# A nanobody against holo-[acyl-carrier-protein] synthase, edit by edit

Our target is a bacterial holo-[acyl-carrier-protein] synthase: MIKGIGVDIVEIQRIKEAVEKHGDGFLERVYTAKEINYCKSQKAWRYPELAVRFAAKEAYSKAVGTGITGFARNNRGMHWKAIEVRNNSRGKPQIYLKGKPVPEVQVSLSHCRDFAVAMVVIG

Our starting binder is a nanobody: QVQLVESGGGLVQAGGSLRLSCAASGFTFSINSMAWYRQAPGKEREWVAAIGRSGSSTRYADSVKGRFTISRDNAKNTVYLQMNSLKPEDTAVYYCNVTLLVIGRGFEDYWGQGTQVTVSA

Modelled complex:
């Protein structure tokens, strides 16, 4: 039985502009160290990967049915970092909450040139 | 007030088994994922296993896969860890854990006081 579902679409350019304008202030407020490390290539940021992770945090918040008390809509950094996307050895994305997996949660990520999308299902 | 009380630890020889229990109160148990962690002397606390709200979805750290089984009984507000084929490296204090969304503070971890598991060679 599905207990919740959430989807979010993020313009990749918006994430790029936030990183360019605010740098570590934006990145460290929104992303965990593991996510930052995953999204950082030798030469540049992997903006689509940053964007899909932003979308996944939003989608998770929608799926739990709260839009976590205005916080998700207002993008408060403290709650953003509690929701973490990791990829397993096969590249499959998984949701972690404060460093532990959340077994009832499934996430799917996709992006094209301009947009990133994430969908979260809570079973 | 959230309370988690672990029990079932003890001294066991390598190859043996133990079953840990965690009695939970002070929150809605049946809608929250639960987890077990452990902390060996001189090491950081590490995640061991997690179980989804219904009990049908489980995840395990690689070091315990195939040997440990997490389960839950929502009618008794209790989560269990069946530990088989125990090794000396499983020696640790085992902690029950839940993460809850707390208004005004965000996601907060709650821990029990732990139960000691000692596996002798």
């Amino acid at each position: 039985m599905i207990k919740g579902i959430g989807v979010d679409i993020v313009e990749i350019q918006r994430i790029k502009e936030a990183v360019e304008k605010h740098g570590d202030g934006f990145l460290e407020r929104v992303y965990t160290a593991k996510e930052i490390n995953y999204c950082k290539s030798q030469k540049a940021w992997r903006y689509p990967e940053l964007a899909v992770r932003f979308a996944a945090k939003e989608a998770y918040s929608k799926a739990v049915g709260t839009g976590i008390t205005g916080f998700a809509r207002n993008n408060r950094g403290m709650h953003w970092k509690a929701i973490e996307v990791r990829n397993n050895s096969r590249g499959k994305p998984q949701i972690y909450l404060k460093g532990k997996p959340v077994p009832e949660v499934q996430v799917s990520l996709s992006h094209c040139r301009d947009f990133a999308v994430a969908m979260v299902v809570i079973g | 007030q959230v309370q988690l009380v672990e029990s079932g630890g003890g001294l066991v020889q390598a190859g043996g088994s133990l079953r840990l229990s965690c009695a939970a109160s002070g929150f809605t148990f049946s809608i929250n994922s639960m987890a077990w962690y452990r902390q060996a002397p001189g090491k950081e606390r590490e995640w061991v296993a997690a179980i989804g709200r219904s009990g049908s979805s489980t995840r395990y750290a690689d070091s315990v896969k195939g040997r440990f089984t997490i389960s839950r009984d929502n009618a008794k507000n209790t989560v269990y860890l069946q530990m088989n084929s125990l090794k000396p490296e499983d020696t640790a204090v085992y902690y029950c854990n839940v993460t809850l969304l707390v208004i005004g503070r965000g996601f907060e971890d709650y821990w029990g006081q732990g139960t000691q598991v000692t596996v002798s060679a």

Let's look at the site. The target presents a strand ending in Y96 and L97, followed by a loop with positive charges at K98 and K100, proline rings at P101 and P103, and a negative charge at E104. Nearby lie the nonpolar A82 and I83.

Every structure we discuss comes from a model, and every effect on binding is computed from those structures, not measured. Nanobody residues are numbered sequentially, without an antibody scheme. Each design is made from, and compared with, the best so far, which I'll call the incumbent.

## CDR2 and the proline surface

We begin with I51V, T58D and R59T, together in CDR2. The predicted verdict is reduced binding.

In the incumbent, the binder's I51 and T58 only graze the target's P103, while R59 lies against both P101 and P103. Arginine has a long hydrocarbon stem that can cover a proline ring, and threonine may be too short for that job. But the variant has no reliable pose, and we can't separate the three edits. We keep the starting design.

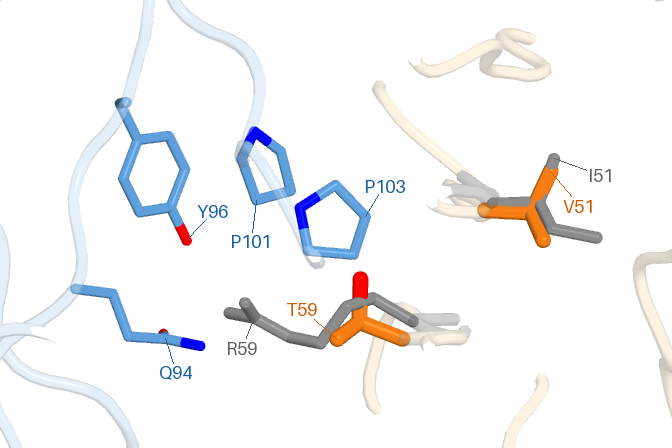
R59T and I51V near target Q94, Y96, P101 and P103, with old side chains in gray, new ones in orange and target residues in blue. Only one of the repeated predictions is pictured each time, with dashes for its possible hydrogen bonds; the text counts only contacts that most of the models share.

## The binding loops, the target's charges and the nonpolar patch

Next comes D109E, in CDR3. In summary, the direction of predicted binding is downward.

The binder's D109 rests against the target's K98 and forms salt bridges with K98 and K100. Glutamate keeps the charge but carries it one carbon farther out. The model can't place this variant with confidence, so my inference is that the position of the charge matters as well as its sign. D109 stays.

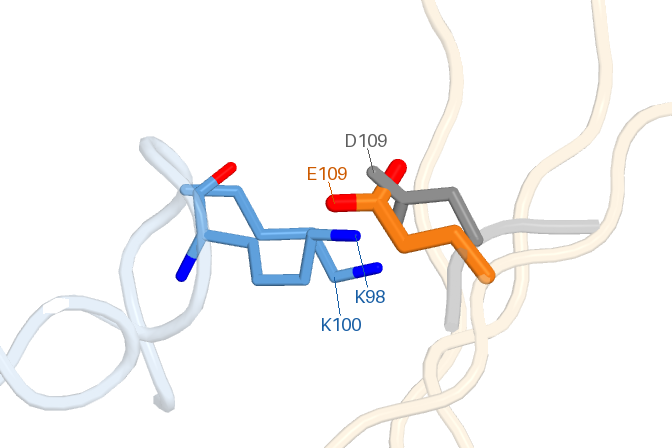
D109E, laid onto the incumbent's pose, with target K98 and K100.

Now take L101Y, also in CDR3. We annotate this prediction as probably a worse binder.

The binder's L101 has no consistent target partner at this stage, and the tyrosine variant gives no dependable pose. Tyrosine is larger and more polar, but the contacts don't explain the result. We keep leucine.

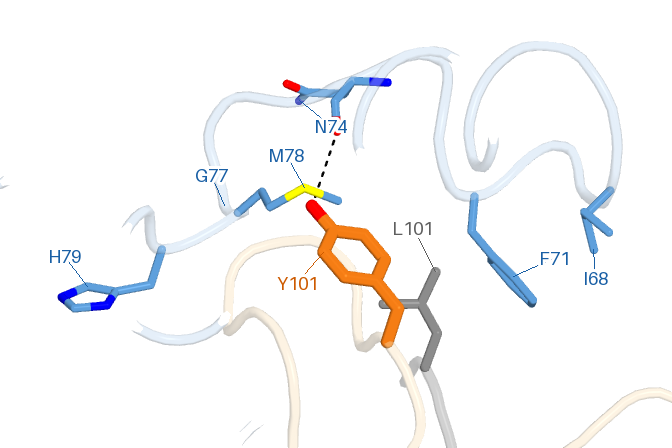
L101Y with target I68, F71, N74, G77, M78 and H79.

The next design combines S33W in CDR1, R53K in CDR2 and D109Q in CDR3. The computed verdict is weaker binding.

The binder's S33 brushes the target's V102, P103 and E104, and tryptophan would need much more room. Its R53 forms a salt bridge with E104, which lysine would have to make with a shorter reach. Glutamine at 109 removes the charge facing the target's lysines. Any of these could hurt, and the variant's placement is uncertain. None is carried forward.

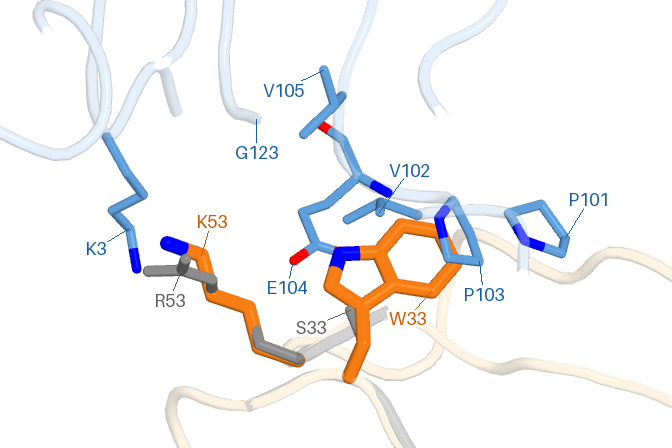
R53K and S33W, laid onto the incumbent's pose, with target residues including P101 through V105.

What about F107D, in CDR3? To summarize, modelled binding goes down.

The binder's F107 sets its ring against the target's A82, I83, L97 and K98, and makes a backbone hydrogen bond to K98. We have no trustworthy pose for aspartate. Presumably a small, charged group is a poor substitute on this largely nonpolar surface, even with a lysine nearby. The incumbent stands.

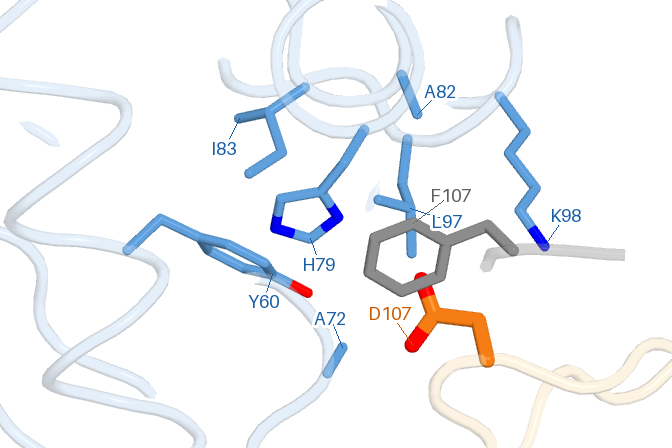
F107D with target residues including A82, I83, L97 and K98.

At the base of CDR3 we have N97Y. The note on this prediction reads: probably a neutral change.

The binder's N97 leans on the target's K100 and hydrogen-bonds to it. You might expect a bulky ring to disturb that arrangement. With no clear pose for the variant, the contacts can't tell us why it comes out about level. We retain N97.

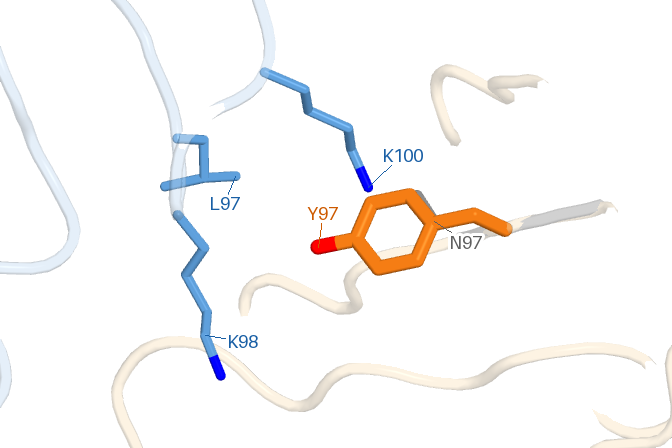
N97Y, laid onto the incumbent's pose, with target L97, K98 and K100.

Farther along CDR3 is R105G. The verdict is a drop in predicted binding.

The binder's R105 only skims the target's M78 and H79, so there is little contact to lose. Glycine removes a charge and may loosen the loop, but that is conjecture, because the variant's pose is unresolved. Arginine stays.

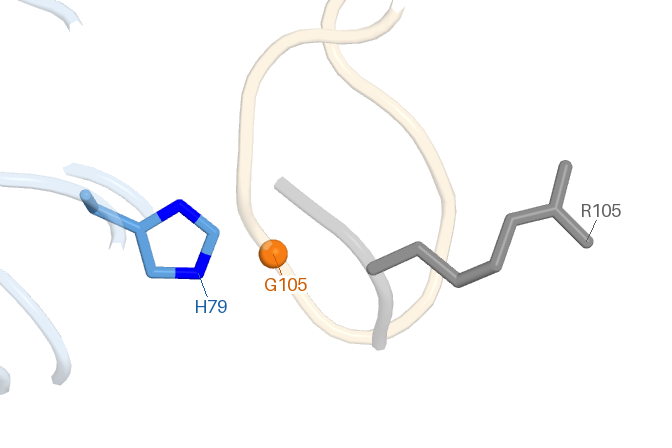
R105G, laid onto the incumbent's pose, beside target H79.

Now three CDR3 edits arrive together: L101F, F107Y and D109G. In short, expected binding moves downward.

Position 101, which has no steady partner, gains a ring. The ring at 107, against the target's nonpolar patch, gains a hydroxyl. Position 109 loses the side chain that pairs with the target's K98 and K100. That lost charge is a plausible cause, but this design isolates nothing and can't be placed reliably. We still hold the starting sequence.

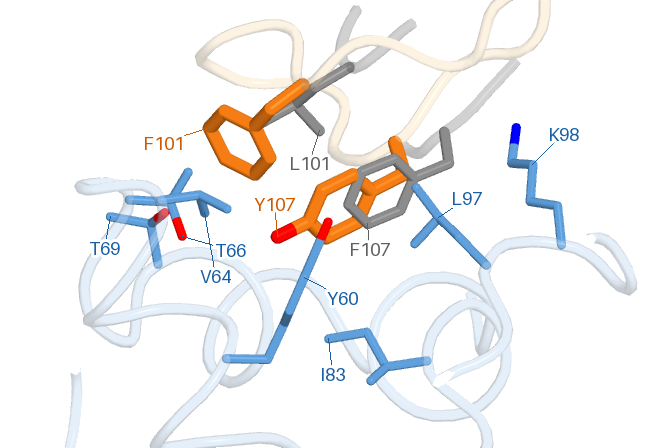
F107Y and L101F with target Y60, V64, T66, T69, I83, L97 and K98.

## Side chains facing the target's P103 and L97

Back in CDR2, consider S57A. We annotate the prediction as probably a far better binder.

Serine and alanine both sit against the target's P103, so the edit simply removes a hydroxyl from that contact. A methyl group likely suits the nonpolar proline ring better than a group that needs a hydrogen-bond partner. Nearby, the binder's R59 gains a hydrogen bond to the target's Y96, which may also contribute. This design becomes the incumbent.

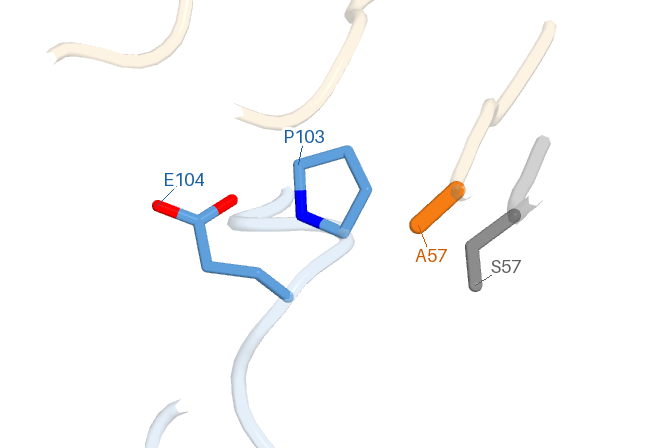
S57A beside target P103 and E104.

On that background comes F107Y alone. The computed verdict is improved binding.

In the incumbent, F107 contacts the target's Y60, H79, A82, I83, L97 and K98. Tyrosine gives up Y60 but keeps the rest, including the backbone hydrogen bond to K98. Meanwhile, the binder's L101 comes to rest on the target's T66, so the benefit may lie in how the loop settles.

Remember that F107Y appeared earlier in a losing combination, with other edits and without A57. A group's outcome need not hold for each member. We carry Y107 forward with A57.

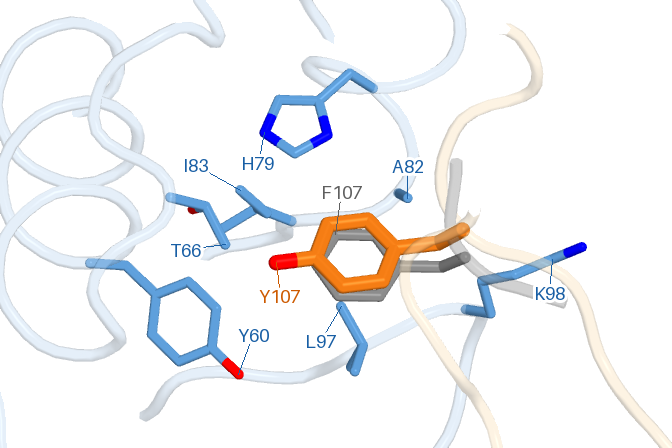
F107Y with target Y60, T66, H79, A82, I83, L97 and K98.

Then we have A57G. The summary for predicted binding: sharply downward.

Where alanine sits against the target's P103, glycine hardly reaches it, and the binder's R53 loses its salt bridge to the target's E104. Taken with serine, this suggests that position 57 needs a small nonpolar side chain, and that smallness alone is insufficient. Glycine's flexibility may also unsettle CDR2. We keep alanine.

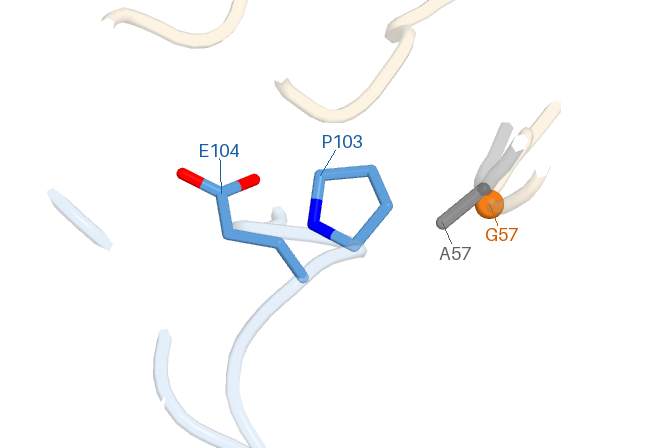
A57G beside target P103 and E104.

## The rim and the core of the interface

The next design makes I31S in CDR1, S56D in CDR2 and I103E in CDR3. The note on this prediction: probably a better binder.

None of the original residues holds a steady target contact, and neither do S31 and D56. The binder's new E103 just brushes the target's N75. Together the edits remove hydrophobic side chains and add negative charge, which might suit a lysine-bearing site at a distance. The direct contacts don't explain the gain, and no single edit earns the credit. All three join the incumbent.

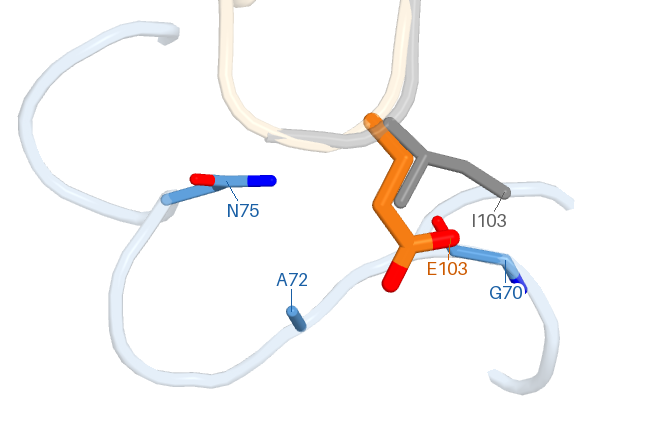
I103E with target G70, A72 and N75.

Now Y107N. The verdict is greatly reduced binding in the model.

The binder's Y107 spans the target's H79, A82, I83, L97 and K98. Asparagine is short and polar, and the variant finds no convincing pose. Since aspartate also fares poorly here, while phenylalanine and tyrosine both fit, I infer that this patch favors a broad aromatic face. Y107 stays.

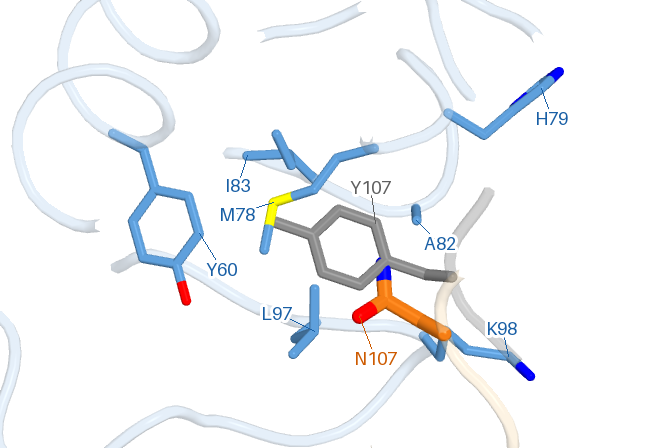
Y107N with target Y60, M78, H79, A82, I83, L97 and K98.

In CDR1, we turn to S33T. Summing up, predicted binding shows no clear movement.

In the current incumbent, S33 hydrogen-bonds to the target's E104, and threonine does the same. The shared hydroxyl seems to do the work, with the extra methyl tolerated but adding little. We stay with serine.

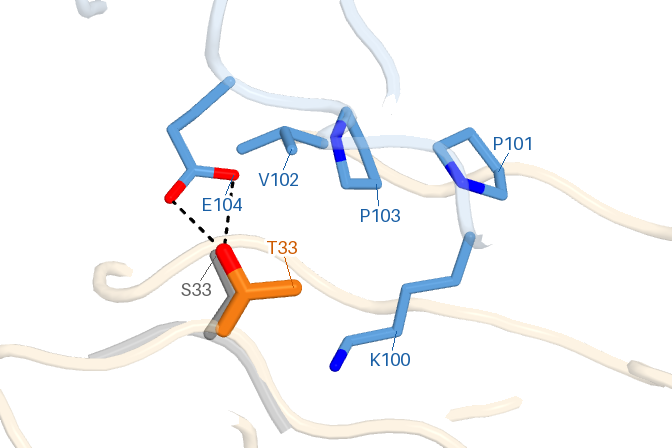
S33T with target K100 through E104.

In CDR2, take R59H. We mark this prediction as probably a worse binder.

Histidine keeps arginine's contact with the target's P101 and P103, but its hydrogen bond goes to the target's Q94 instead of Y96. Touching the prolines is apparently only part of the job. Arginine's reach or charge may matter too, which would also fit the earlier design containing R59T. We keep R59.

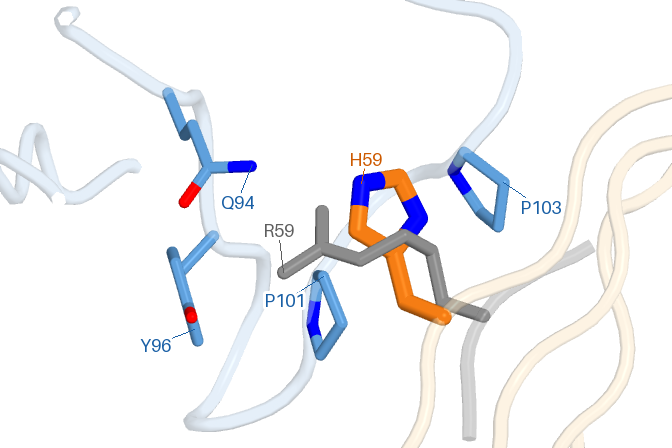
R59H with target Q94, Y96, P101 and P103.

## The whole interface

The best design overall carries I31S, S56D, S57A, I103E and F107Y. It is predicted to bind far better than the start, and its modelled interface is moderately confident.

Here is its sequence: QVQLVESGGGLVQAGGSLRLSCAASGFTFSSNSMAWYRQAPGKEREWVAAIGRSGDATRYADSVKGRFTISRDNAKNTVYLQMNSLKPEDTAVYYCNVTLLVEGRGYEDYWGQGTQVTVSA

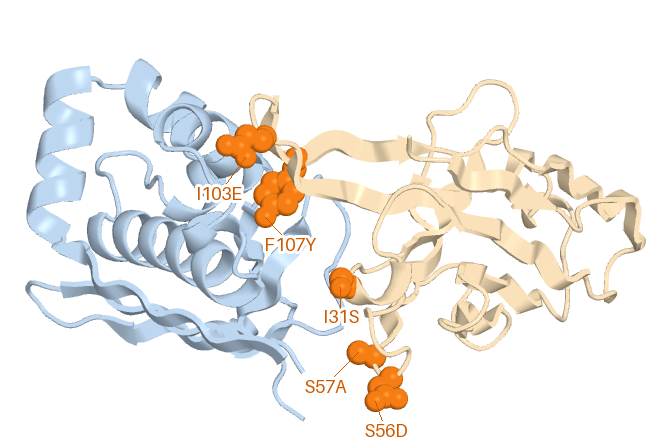
The final complex, with the target in pale blue, the binder in pale orange and side chains that differ from the start as orange spheres.

So what does this target want? In CDR3, the predictions favor an aromatic ring at 107, with tyrosine the best of those tried, against the patch around the target's I83 and L97. They favor aspartate at 109, facing the target's K98 and K100. The binder's L101 ends up against the target's T66, F71 and H79, while its Y37, W47, N97 and T99 help surround the target's K100.

Along the target's prolines, the predictions favor a small nonpolar alanine at binder position 57 and a long arginine at 59 that also reaches the target's Y96. The target's E104 is met by the binder's R53 and a small hydroxyl side chain at 33. A more polar, more acidic rim is favored as a package.

What should you avoid? The predictions argue against small polar or charged residues at 107, glycine at 57 or 105, tyrosine at 101, histidine at 59, and even the modest lengthening of aspartate to glutamate at 109.